Minibinder substitutions against a Leptospira DUF7738 domain-containing protein

Target sequence (possibly one domain of the protein): MKSILLSLCIFLLGANLFGKDVAKNKIQFLVEENFISLNDEPLQATLSEEYYVKVLGQYNLKENRPDGLYYTWDQLGIKVKEDPASKQINQISIYLTAGGTSTTKSPFKGKLTIMGKSLSSSASPSAWKNELICQQIFCAFKMDNQTVVTNLTSDQKKFQYVQITLP

Starting minibinder, 89 residues: MKDDYDDTIKALMKEFLKAIDENDYDEKELKQLKPIFFHQIDEMEEYFLEFSPKERKLFRKIKSYKNRNPNPSFKGFLKFLEKLVKEYQ

The target site lies mostly on strands, where nonpolar I133, F138, A140 and V149 sit alongside Q91, Q135, N151, Y161 and Q163. Loops add the charged D67, K142 and D144. All structures and outcomes here are computed predictions, with no measured affinities behind them. The starting design, which has no reliable pose on the target, is the first lead, and each round makes substitutions in the binder that is the current lead.

1. K63Y, in helix 3, is inferior to the starting design by the score and is dropped. Neither version can be placed on the target with confidence, so contacts offer no explanation.

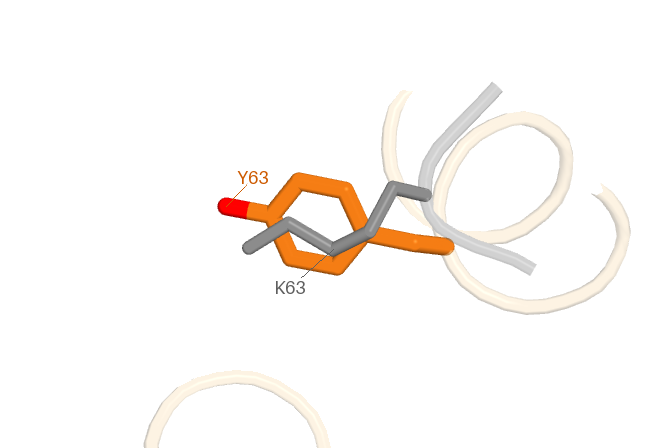
K63Y, with the old binder laid onto the new pose and no target residue near enough to draw; close-ups show old side chains in gray, new ones in orange and target residues in blue. Each close-up shows one of several predicted models, with close polar atoms joined by dashes; the text goes by what most predictions agree on, which may be fewer bonds.

2. D42Q, in helix 2, is superior by the score and becomes the current lead. The binder now takes a credible pose, with Q42 hydrogen bonding to target Q91. Glutamine is longer than aspartate and can donate hydrogen bonds, and removing a negative charge near target D67 may also help.

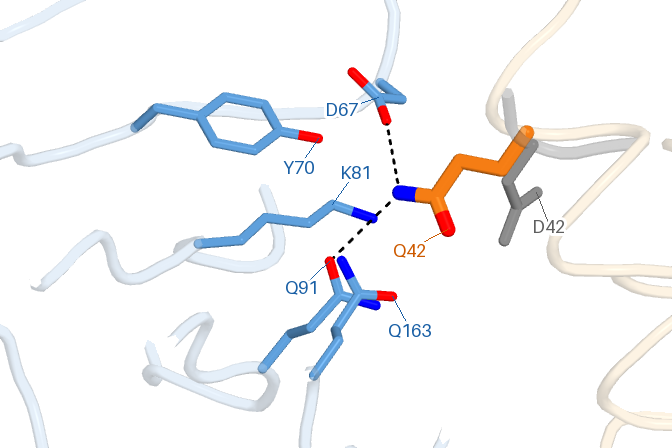
D42Q, with target D67, Y70, K81, Q91 and Q163.

3. Q32A, also in helix 2, gives a superior design and is carried forward. Q32 lies against target I133, A140, F141 and K142 and hydrogen bonds to the M143 backbone, whereas alanine only grazes the first three. Meanwhile, binder K31 gains a salt bridge to target D144, and binder E45 meets target P66 and D67. The smaller side chain may let the whole helix seat better.

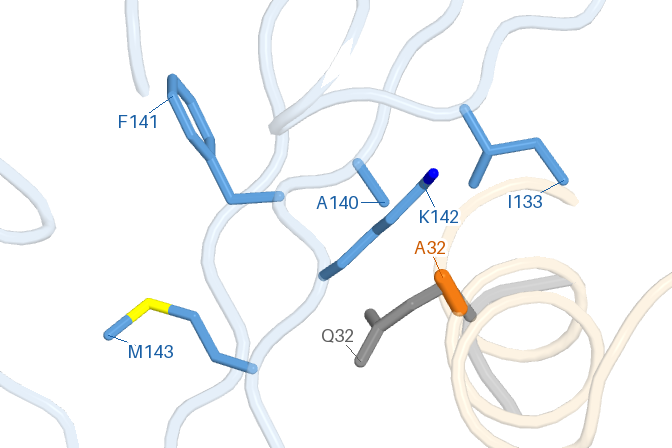
Q32A, with target I133, A140, F141, K142 and M143.

4. E43Q, in helix 2, is level with the current lead and is not kept. The amide retains the hydrogen bond to target Y161 and adds one to N151, without evident benefit.

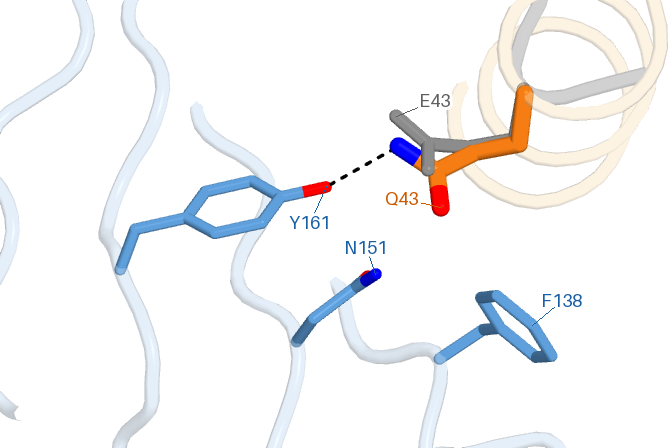
E43Q, with target F138, N151 and Y161.

5. I36V, in helix 2, leaves the score about the same, so isoleucine stays. The shorter valine still contacts target Q135, F138, C139 and A140 but no longer reaches I133. Binder E43 gains contact with target F138, while binder Q42 loses a hydrogen bond to target D67; these shifts may roughly cancel.

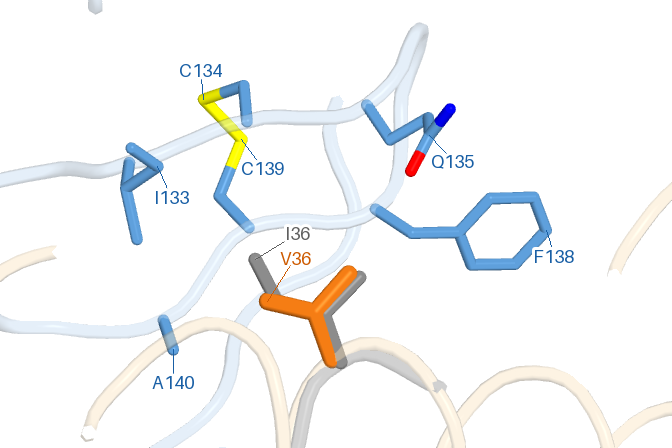
I36V, with target I133, Q135, F138, C139 and A140.

6. E15D in helix 1, with A32V and I36Q, is far inferior by the score and is discarded. No reliable pose remains. Polar glutamine may suit the largely nonpolar surroundings of binder I36 poorly, and valine may crowd position 32, but the three effects cannot be separated.

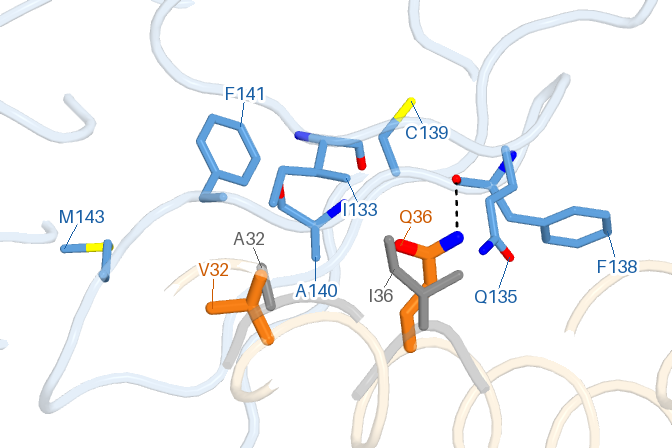
I36Q and A32V, with target I133, Q135, F138, A140 and F141.

7. E15Y and A19S in helix 1, together with A32I, prove far inferior and are not kept. Each new residue makes more contact: Y15 rests on target Q135, S19 hydrogen bonds to it, and I32 presses against target I133, A140 and K142. Yet the salt bridges from binder E29 and K31 to target K142 and D144 disappear, as does binder I36's contact with Q135. Added bulk may displace helix 2, though no single substitution can be blamed.

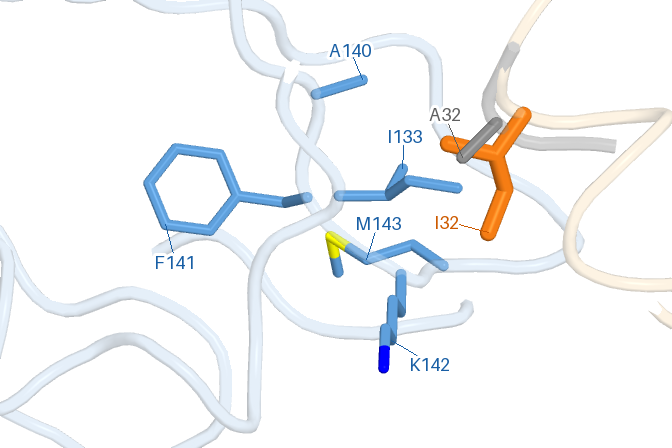
A32I, with target I133, A140, F141, K142 and M143.

8. F16Y, in helix 1, makes no real difference and is left out. Either ring lies against target Q135, and the hydroxyl adds no new contact.

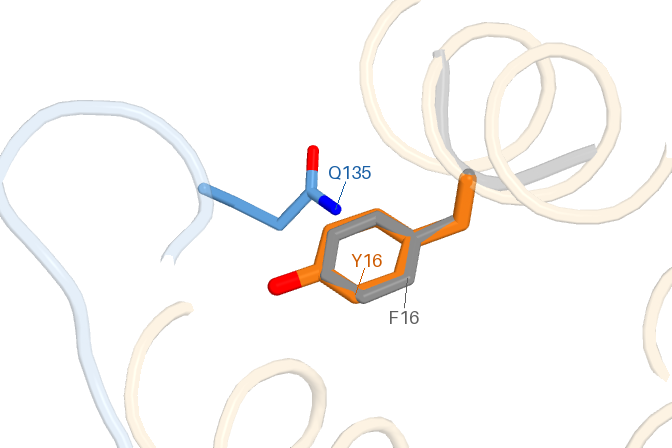
F16Y, with target Q135.

9. K63Y, now made in the current lead, is again inferior by the score and is dropped. Lysine has no lasting contact with the target, while tyrosine leans on target D67. Losing a positive charge near that acid, or disturbing helix 3, might outweigh the new contact.

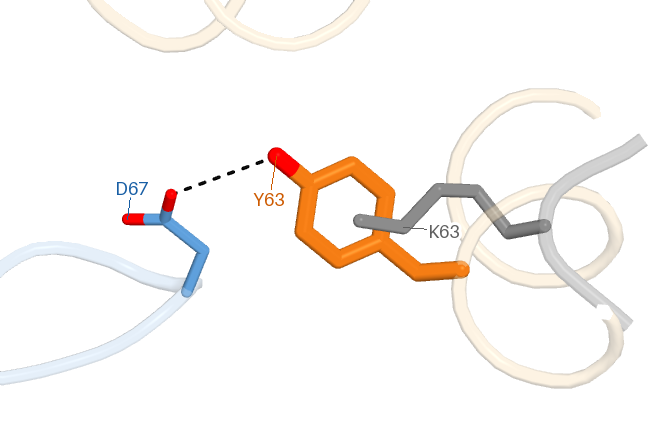
K63Y, with target D67.

10. With E29A, in helix 2, the design is far inferior, so glutamate stays. E29 lies against target I133 and K142 and forms a salt bridge with the lysine. Alanine has neither the reach nor the charge, and the variant has no dependable pose, which suggests that E29 anchors this end of the helix.

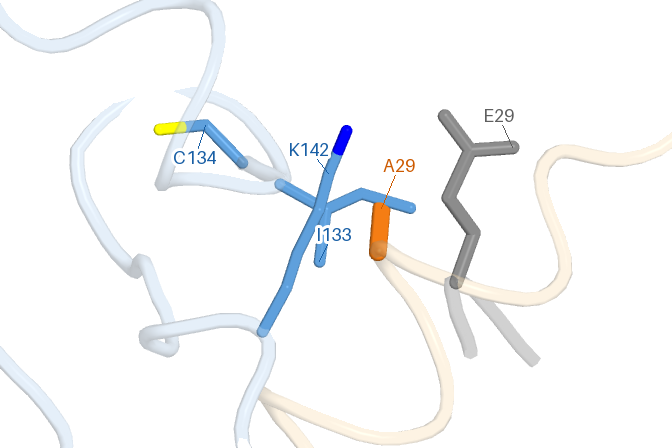
E29A, with the variant laid onto the earlier design's pose beside target I133, C134 and K142.

11. E46P, in the loop after helix 2, roughly ties with the current lead and is not adopted. It removes only a glancing contact with target S102, which appears dispensable.

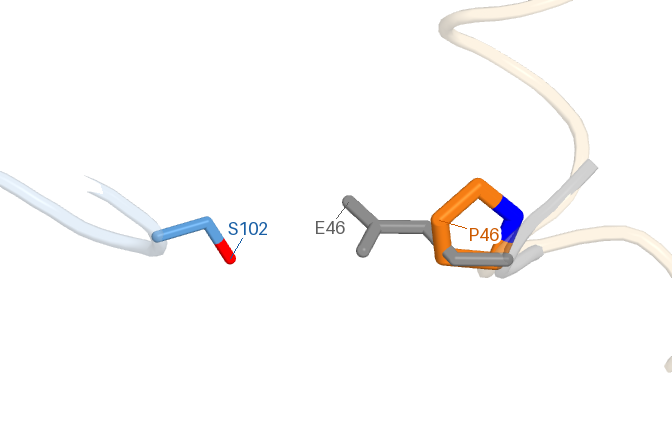
E46P, with target S102.

12. P35A and H39F in helix 2, combined with E46P, are far superior by the score, and all three enter the current lead. H39 contacts target V149 and Y161 and hydrogen bonds to N151 and Y161. Phenylalanine trades those bonds for broader packing across target F138, V149, T150, N151 and Y161. A35, like proline, only brushes target A140, T147 and V149, but may favor a more regular helix. Binder K31 exchanges its salt bridge to target D144 for simple packing and a hydrogen bond to T147. Binder E43 gains contact with target F138, and binder Q42 loses its bonds to target D67 and Q91. Since E46P alone is neutral, the gain probably comes from H39F, P35A or both.

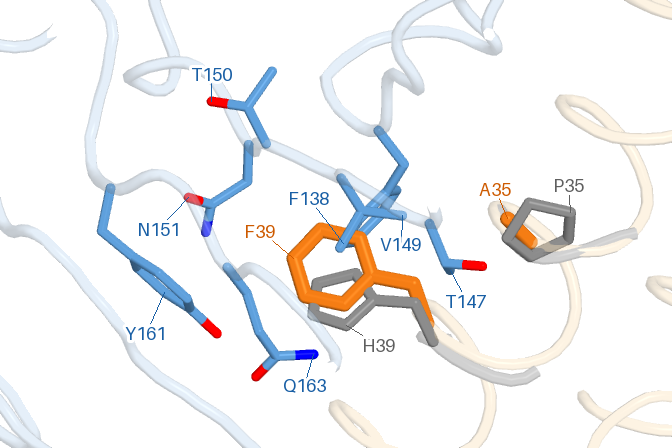
H39F and P35A, with target F138, T147, V149, N151 and Y161.

13. E15N and D21K in helix 1, plus F48Y in a loop, leave the score essentially unchanged and are not kept. None of these positions holds a stable contact with the target, before or after.

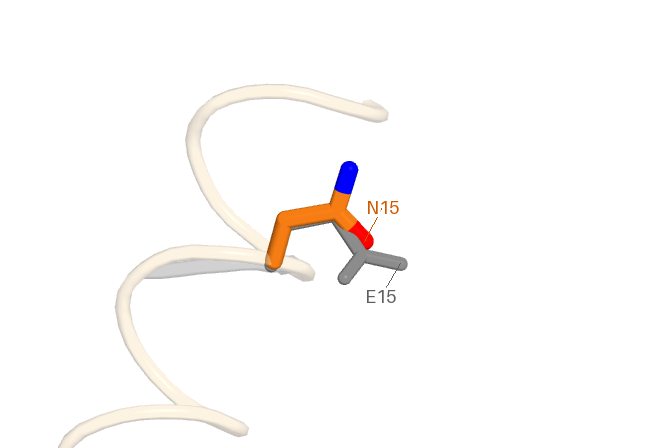
E15N, with no target residue near enough to draw.

14. F39M is far inferior to the current lead and is rejected. Methionine touches the same target residues as phenylalanine, so the contacts alone do not explain the drop. A flat, rigid ring may fit against target F138 and Y161 better than a flexible chain does.

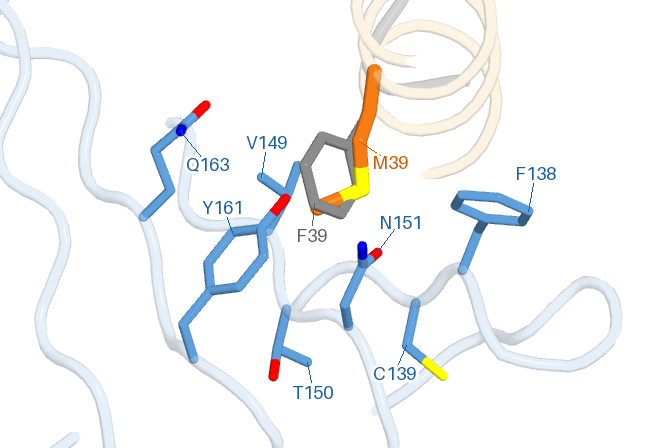
F39M, with target F138, V149, T150, N151 and Y161.

15. E43Q, repeated in the current lead, again comes out even and is set aside. It keeps its contacts with target F138 and Y161 and adds a hydrogen bond to N151, while binder Q42 regains target Q91 and binder K31 moves its hydrogen bond from target T147 to the D144 backbone. The charge at position 43 seems to matter little.

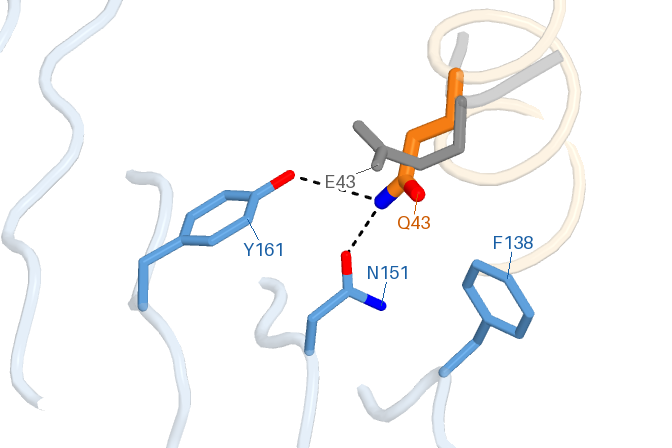
E43Q, with target F138, N151 and Y161.

16. F39Y is far inferior by the score, and phenylalanine stays. Tyrosine hydrogen bonds to target N151 and Y161 but loses contact with T150, and binder E43 loses its own bond to Y161. The hydroxyl may shift the ring or be costly to bury. As with histidine, polar bonds here seem a poor replacement for a close nonpolar fit.

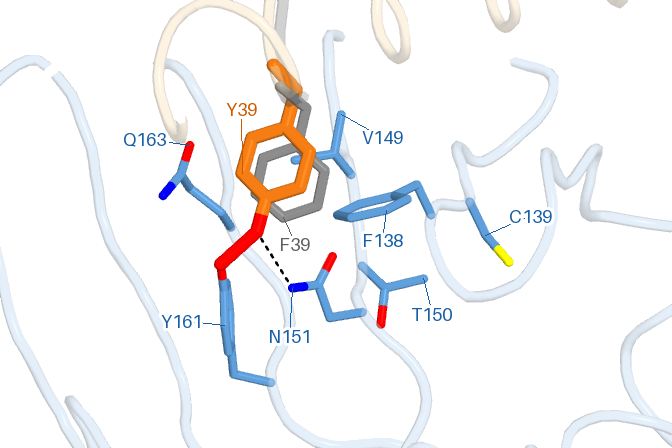
F39Y, with target F138, V149, T150, N151 and Y161.

17. L49G and Q89E in loops, with R56K in helix 3, are on a par with the current lead and are not retained. Neither the old nor the new residues engage the target consistently.

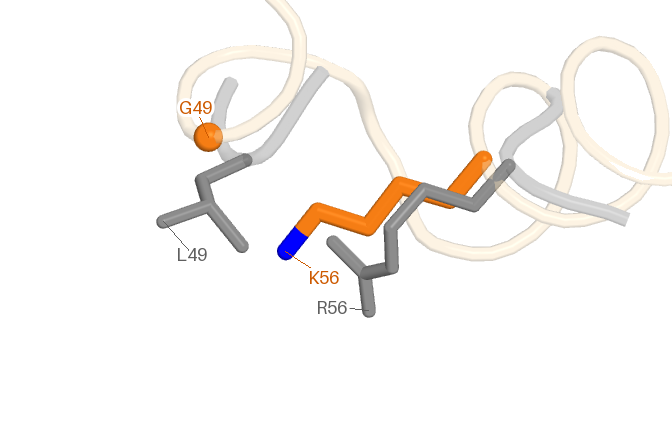
L49G and R56K, with no target residue near enough to draw.

18. K28R, A32E and L33F, all in helix 2, give a far inferior design and are discarded. R28 forms a salt bridge with target D144 in place of lysine's packing against K142 and D144. E32 contacts target I133 and A140 and bonds to the M143 backbone, much as Q32 does. F33 keeps target I133 but loses Q135, and binder K31 switches its hydrogen bonding from target T147 to the M143 and Q146 backbones. Renewed crowding at position 32 is plausible, though not isolated.

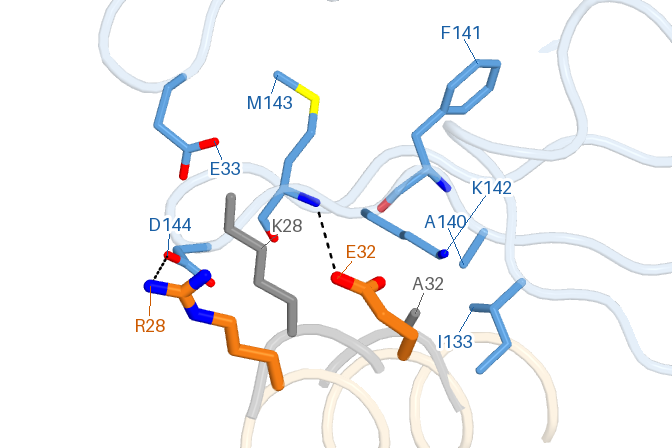
A32E and K28R, with target I133, A140, K142, M143 and D144.

The best design is the lead from round 12, carrying Q32A, P35A, H39F, D42Q and E46P. It is far superior to the start by the score, and its interface is predicted with confidence.

Final sequence: MKDDYDDTIKALMKEFLKAIDENDYDEKELKALKAIFFFQIQEMEPYFLEFSPKERKLFRKIKSYKNRNPNPSFKGFLKFLEKLVKEYQ

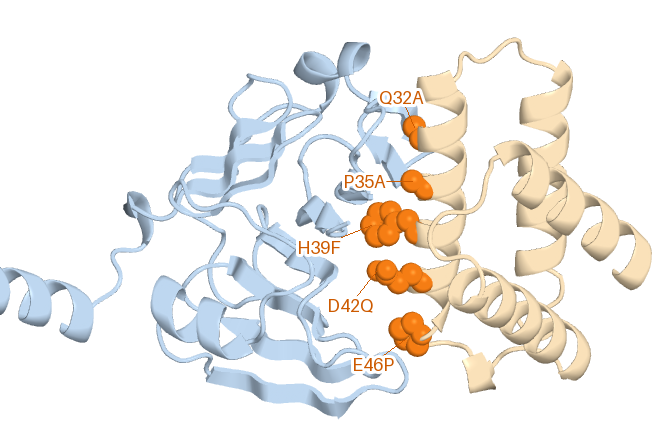
The whole final complex, with the target in pale blue, the binder in pale orange and side chains that differ from the start as orange spheres.

The predictions favor a binder that lays helix 2 across the target's strands. Binder position 39 prefers a nonpolar aromatic ring against target F138, V149 and Y161, with phenylalanine far ahead of methionine or tyrosine. Binder L33 and I36 supply aliphatic packing around target I133 and Q135, and valine is tolerated at 36. Binder Y25 and E29 also meet I133, and the glutamate looks worth keeping, although its salt bridge is not seen in the final interface.

Around this core, the favored design has lysines at 28 and 31 beside target D144, alanines at 32 and 35, and glutamine at 42, which ends up bonded to target Q163. Either glutamate or glutamine serves at 43 as a partner for target Y161. The predictions argue against alanine at 29, aspartate at 42, tyrosine at 63 and, less certainly, bulk at 32 or a polar residue at 36. Overall, they appear to reward a well-seated helix more than additional hydrogen bonds.